# Designing a minibinder against PTS sugar transporter subunit IIA

The target is subunit IIA of a PTS sugar transporter from Gammaproteobacteria, or possibly one domain of it. The binder is a helical protein of 87 residues.

Target sequence: MIAFEDIFNKERIACINRVSSKKRALEELSKLFTRGDSALAEHEVFNSFCDRERLGGTGLGHGVAIPHGRLPGLEGASCALIKLNEGVDYDVADNQPVDLICGLVVPEQYTDEHLVILSALAEMFSDTSMCARLRAARSSQKIHDLLVTWRPEDRRAAM

Starting binder: MTVEEREIEELERMFERAEEANDFLAAAEGILLYSVDLAQHSNLDVKEDRERLKELKKRVAKGEDPRKNAEEALEVYKRLVKRKLAQ

A model of the two together, with the target as the first chain:
Amino acid sequence: MIAFEDIFNKERIACINRVSSKKRALEELSKLFTRGDSALAEHEVFNSFCDRERLGGTGLGHGVAIPHGRLPGLEGASCALIKLNEGVDYDVADNQPVDLICGLVVPEQYTDEHLVILSALAEMFSDTSMCARLRAARSSQKIHDLLVTWRPEDRRAAM
Amino acid sequence: MTVEEREIEELERMFERAEEANDFLAAAEGILLYSVDLAQHSNLDVKEDRERLKELKKRVAKGEDPRKNAEEALEVYKRLVKRKLAQ
């Protein structure tokens, strides 16, 4: 299991009241990846997410989306998370607005890291109790604490 | 059209776009992400499906034969949908 402490930084976590569109959500998410590390340009992150979205949307349903992409020049995976108080229309098949948006960027050469992390994120976001705690959190620090202490191995399959 | 039927159509379009873009690795990863989410949210804990997903994740991670892996990922997803609808 990838340790979320290693890929999430509280500087890349934001609580936002609302955004006007999916595109705006991806722009705000891309901005988070430039915090604490000036090697990434916002437009490169945004373009990577948009290129992936053209293949097919990254909304999972249940209010969750995991935009992702590959970028040159990275040494390791990085995540960012936005929690919206009001969900945004994300063209998801279940028509539920998305209020948990977790971005993932990985180095271009490291294919196995990408899928391991994506699978771990999907597993976490399938935990309804965890999502409820994330949605109730009022600060990026609280969200970070929840992310780094979540443990899939102890989770019951009770959903 | 049900949500599940829409998701299958979206994943079939993803496969087609991967063919046009020659990017079956991204398609395999995306379809597997949807399969993991469906299995977890629908409590589809069938040992055979879990073992197939685990093996498929390993092949995709190695980058081997990405078109075939994307095809298999789509078949696993369709099978999970069938199991969900049978509940």

The site on the target includes the glycine-rich loop G56–H62, the helical residues R52 and L55 just before it, and a helical stretch from T111 to T128. Target residues R70, A93, D94 and R155 also contribute. All structures and changes in binding described here are predictions, not measurements.

Each variant makes replacements in the best design so far, initially the starting binder, and is compared with it.

## R6Y + R17E

R6Y + R17E is predicted to weaken binding. In binder helix 1, R6 hydrogen-bonds to the backbone of target A93, and R17 rests against target L55. The variant cannot be placed reliably on the target, and either lost arginine could be responsible.

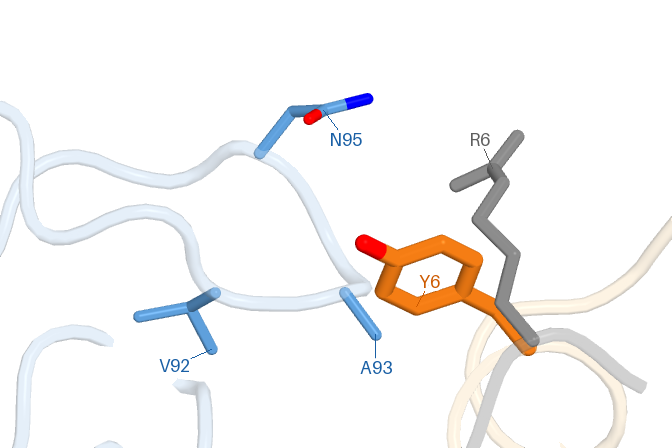
R6Y laid onto the earlier pose near target V92, A93 and N95, with the old side chain gray, the new one orange and target residues blue. In every panel, a dashed line is a polar contact in that particular model; the description keeps to bonds found in a majority of the models.

## A61V

With A61V, binding is predicted to weaken. Binder A61, in helix 3, lies against target D112 while its backbone hydrogen-bonds to target T111. No dependable pose emerges for valine, whose branched side chain may crowd this close approach.

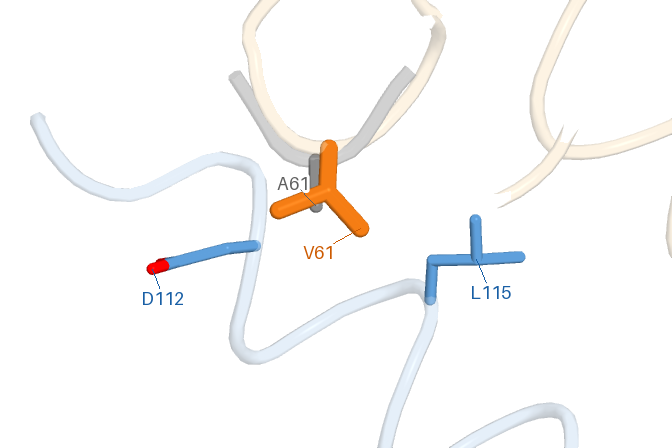
A61V beside target D112 and L115.

## R17T + Q40R

Weaker binding is predicted for R17T + Q40R, and its pose is uncertain. Threonine has less reach than binder R17 toward target L55. In helix 2, binder Q40 hydrogen-bonds to target R155, so arginine there could bring like charges together. The effects cannot be separated.

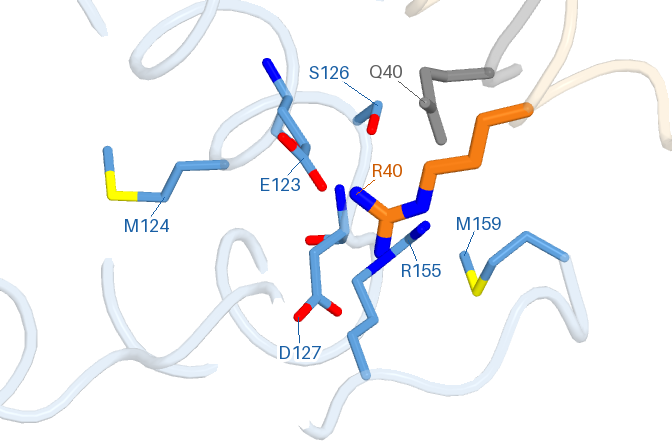
Q40R laid onto the earlier pose near target E123, S126, D127 and R155.

## L25D + E29D

This pair in helix 2 is predicted to weaken binding. Binder L25 only grazes target R70 and T111, but E29 forms a salt bridge with R70 and a hydrogen bond with target H114. Aspartate keeps the charge on a shorter side chain and may fall short of these partners. With two replacements and no reliable pose, that remains a guess.

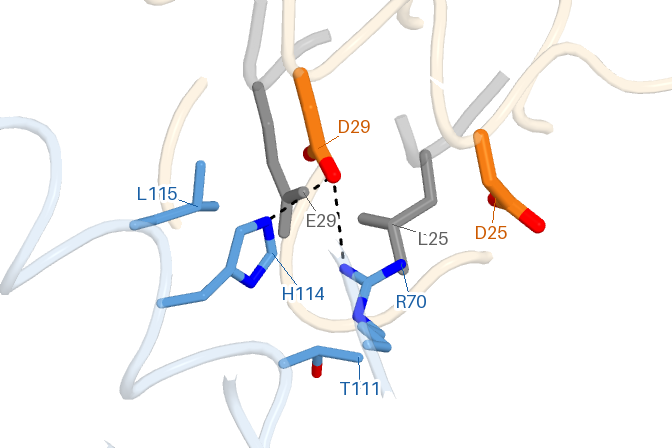
L25D and E29D near target R70, T111, H114 and L115.

## Q40V + R50E

Q40V + R50E is predicted to strengthen binding. Binder position 40 trades its hydrogen bond to target R155 for packing against target E123, S126 and R155; even charged side chains offer carbon atoms for valine to rest on. Position 50, in helix 3, makes no lasting target contact before or after. Valine is the more visible explanation, although the charge reversal could contribute. Both replacements are carried forward.

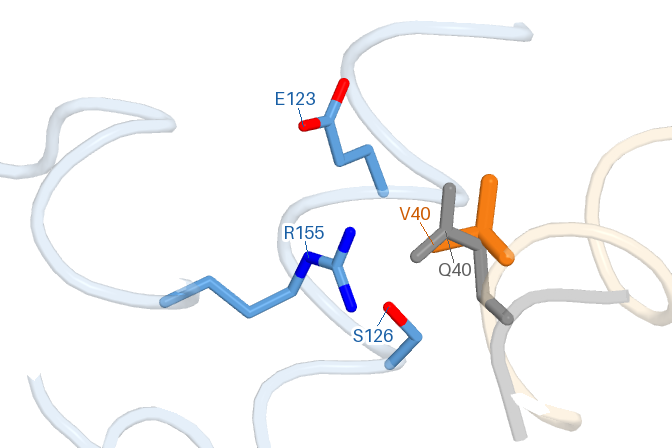
Q40V with target E123, S126 and R155.

## R17H

On its own, R17H is predicted to weaken binding, and the binder's placement becomes unclear. Histidine lacks the long, flexible chain that binder R17 lays against target L55, and is mostly uncharged. Reach, charge or both may matter here.

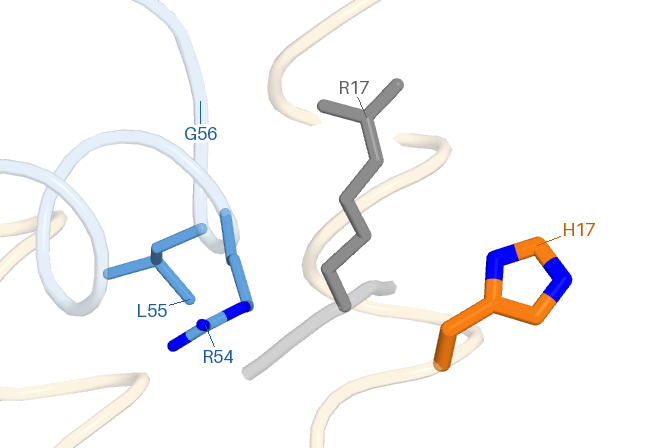
R17H laid onto the earlier pose near target R54, L55 and G56.

## A26F + V36F

Binding is predicted to weaken sharply with A26F + V36F. In helix 2, binder A26 just brushes target R52 and L55, while V36 sits against target S119. No trustworthy pose results. Either ring could be too bulky, since a light contact does not guarantee spare room.

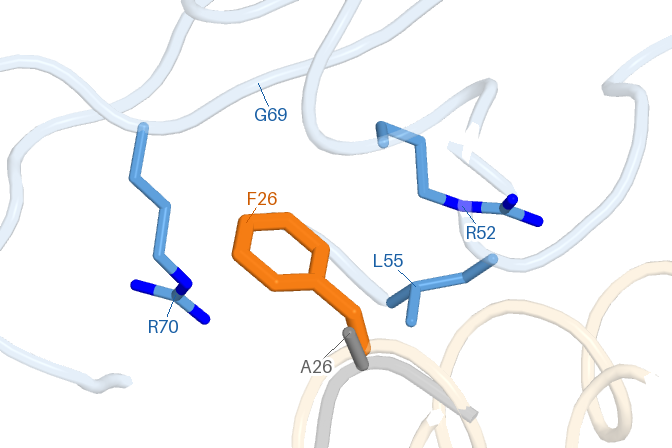
A26F near target R52, L55, G69 and R70.

## Y34Q

Y34Q is predicted to weaken binding greatly. Binder Y34, in helix 2, hydrogen-bonds to the backbone of target G57 and G59 and packs against G59 and L60. Glycines leave the backbone exposed, which suits a flat ring tipped with a hydroxyl. Glutamine can form hydrogen bonds but has no ring, which may explain why the variant finds no clear pose.

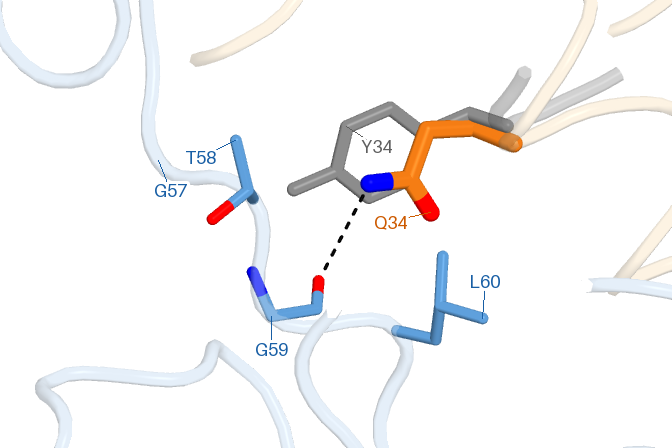
Y34Q beside the target loop of G57, T58, G59 and L60.

## L25A

Trimming leucine in L25A is predicted to weaken binding. In the best design so far, binder L25 leans on target Y110. Alanine probably offers too little hydrophobic surface to do the same, though the variant's pose is too uncertain to tell.

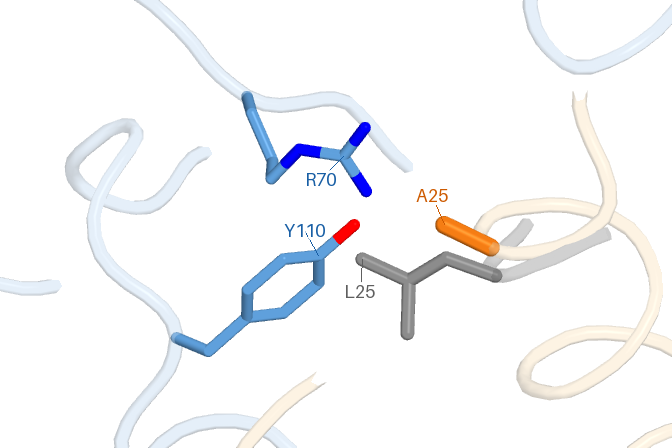
L25A near target R70 and Y110.

## G63K

A large weakening of binding is predicted for G63K, with no reliable pose. Binder G63 lies in a loop and scarcely meets target Y110, so its contacts do not explain the result. Glycine may permit a backbone turn that lysine makes costly.

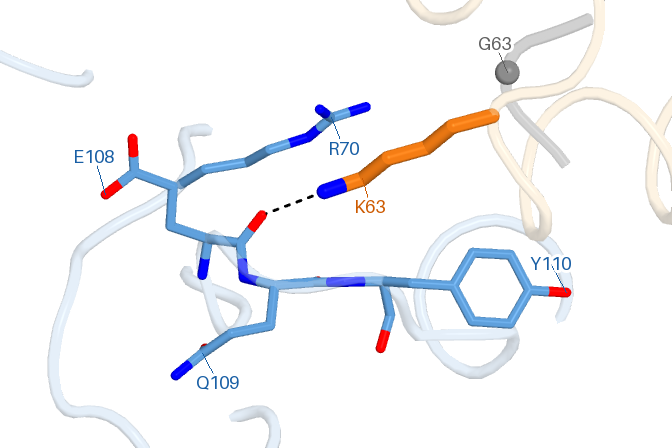
G63K near target R70, E108, Q109 and Y110.

## A26Y + V40Q

A26Y + V40Q is predicted to weaken binding and leaves the placement in doubt. It puts another ring at binder position 26, near target R52 and L55, and removes the valine that packs against target E123, S126 and R155. Crowding and lost packing are both plausible, but neither is tested alone.

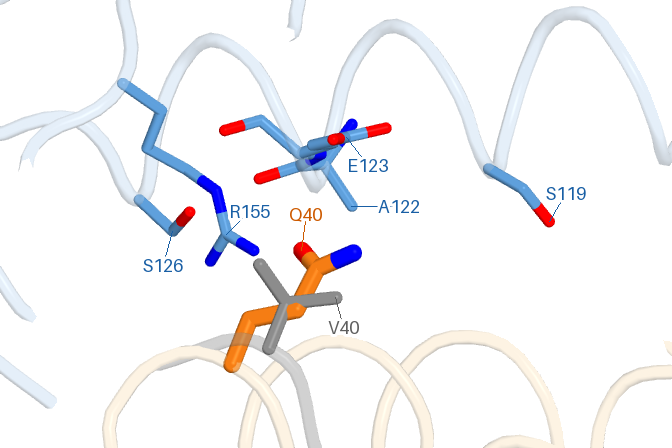
V40Q near target S119, A122, E123, S126 and R155.

## M14F + R17Y

For M14F + R17Y, the prediction is much weaker binding. Binder M14, in helix 1, covers target L55 and G56, while R17 also meets L55. The variant has no convincing pose. Rigid rings may fit around this leucine less well than flexible chains do.

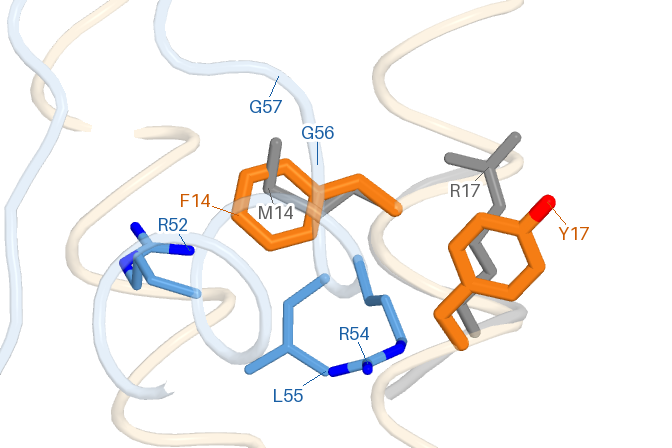
M14F and R17Y near target R52, R54, L55, G56 and G57.

## E7Q

E7Q is predicted to strengthen binding greatly. In the best design so far, E7 of binder helix 1 makes only glancing contact with target L60 and A93, whereas Q7 packs against A93. Glutamine has nearly the same shape without the charge, so it may be easier to shield from water beside these nonpolar residues. The contact change alone seems small for such a gain. Q7 is carried forward.

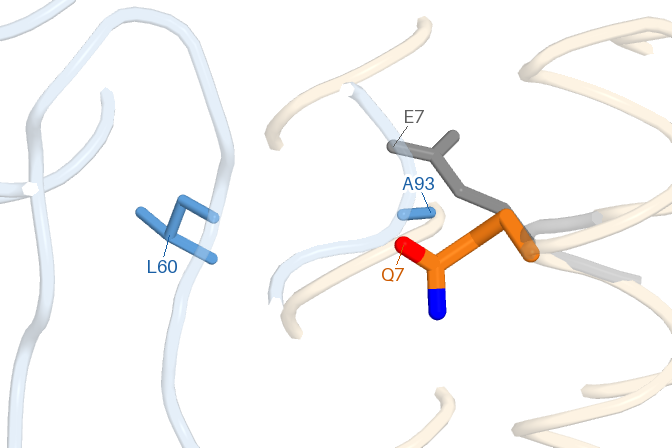
E7Q with target L60 and A93.

## R13K + V36N

R13K + V36N is predicted to weaken binding. Binder position 13, in helix 1, has no steady partner on the target with either side chain. The binder adopts a different pose, in which N36 hydrogen-bonds to target R52 and the backbone of L55, replacing valine's packing on target S119. New hydrogen bonds need not mean a better interface when the whole arrangement shifts.

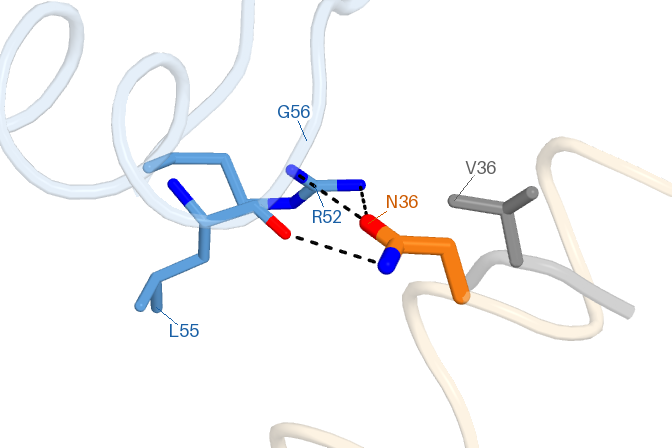
V36N with target R52, L55 and G56, the old binder laid onto the new pose.

## D37F

Stronger binding is predicted for D37F. Binder D37, in helix 2, touches target L60. Phenylalanine keeps that contact and reaches target G61, H62, A122, F125 and S126, apparently filling a largely nonpolar space between loop and helix that suits a charge poorly.

Elsewhere, binder V36 shifts from target S119 to A122, while binder V40 and K57 firm up against target R155 and L115, respectively. Binder E29 loses its hydrogen bond to target H114. F37 is carried forward.

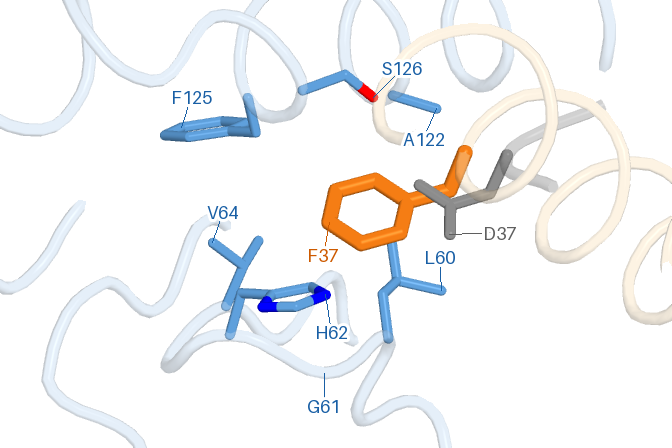
D37F among target L60, G61, H62, V64, A122, F125 and S126.

## R6K + L33F

R6K + L33F is predicted to weaken binding substantially. Binder K6 still touches target A93 but loses arginine's hydrogen bond to its backbone. In helix 2, F33 keeps leucine's contacts with target L60 and L118 and adds I66 and A122. Binder H41 gains a hydrogen bond to target H62, but V36 comes away from target A122 and F37 from target G61. The lost hydrogen bond, a ring displacing its neighbors, or both could outweigh the gains.

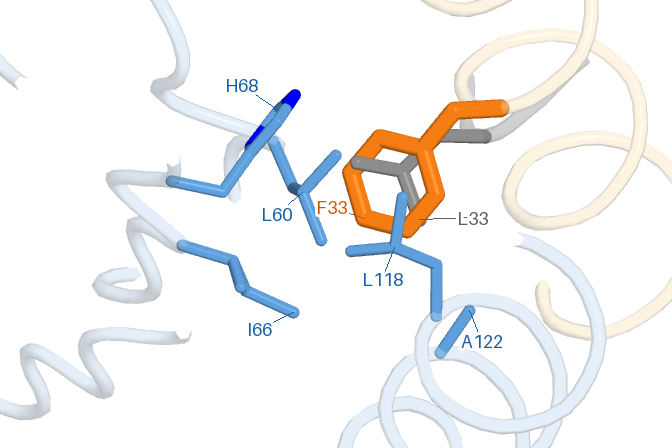
L33F among target L60, I66, H68, L118 and A122.

## The resulting design

The overall best design carries E7Q + D37F + Q40V + R50E. It is predicted to bind much more strongly than the starting binder, and its modelled interface is confident.

Final binder: MTVEERQIEELERMFERAEEANDFLAAAEGILLYSVFLAVHSNLDVKEDEERLKELKKRVAKGEDPRKNAEEALEVYKRLVKRKLAQ

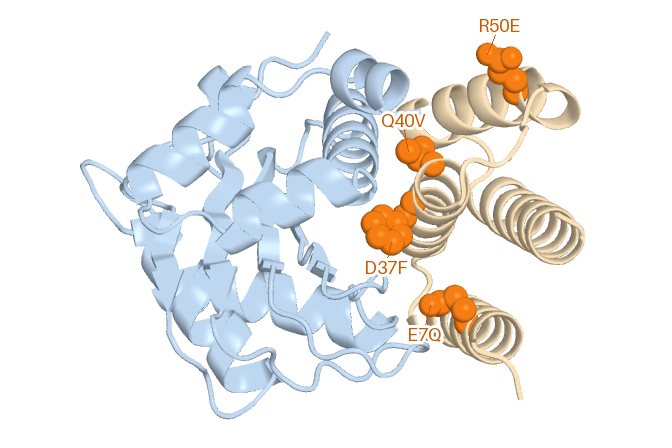
The final complex, with the target pale blue, the binder pale orange and side chains that differ from the start as orange spheres.

## What this target wants from a binder

The predictions favor an interface centered on binder helix 2, with tyrosine at 34 against the target's glycine-rich loop and phenylalanine at 37 between target L60 and F125. Around them, the favored design keeps aliphatic residues: binder L33 on target L60 and L118, V36 on A122, and V40 on S126 and R155. Binder E29 pairs with target R70, and binder H41 rests on target H62, S126 and T128.

In helix 1, the predictions favor neutral glutamine at 7 beside target A93, with R6 bonding to that residue's backbone, and flexible M14 and R17 at target L55. Binder L32, K57 and V60 cover target L115. Leucine at 25, alanine at 61 and glycine at 63 are each preferred to the alternative tested alone.

The predictions argue against acidic side chains at binder positions 7 and 37, losing the tyrosine at 34, and replacing R17. Rings at 14, 26, 33 and 36 also look unfavorable, though each is tested only alongside another replacement.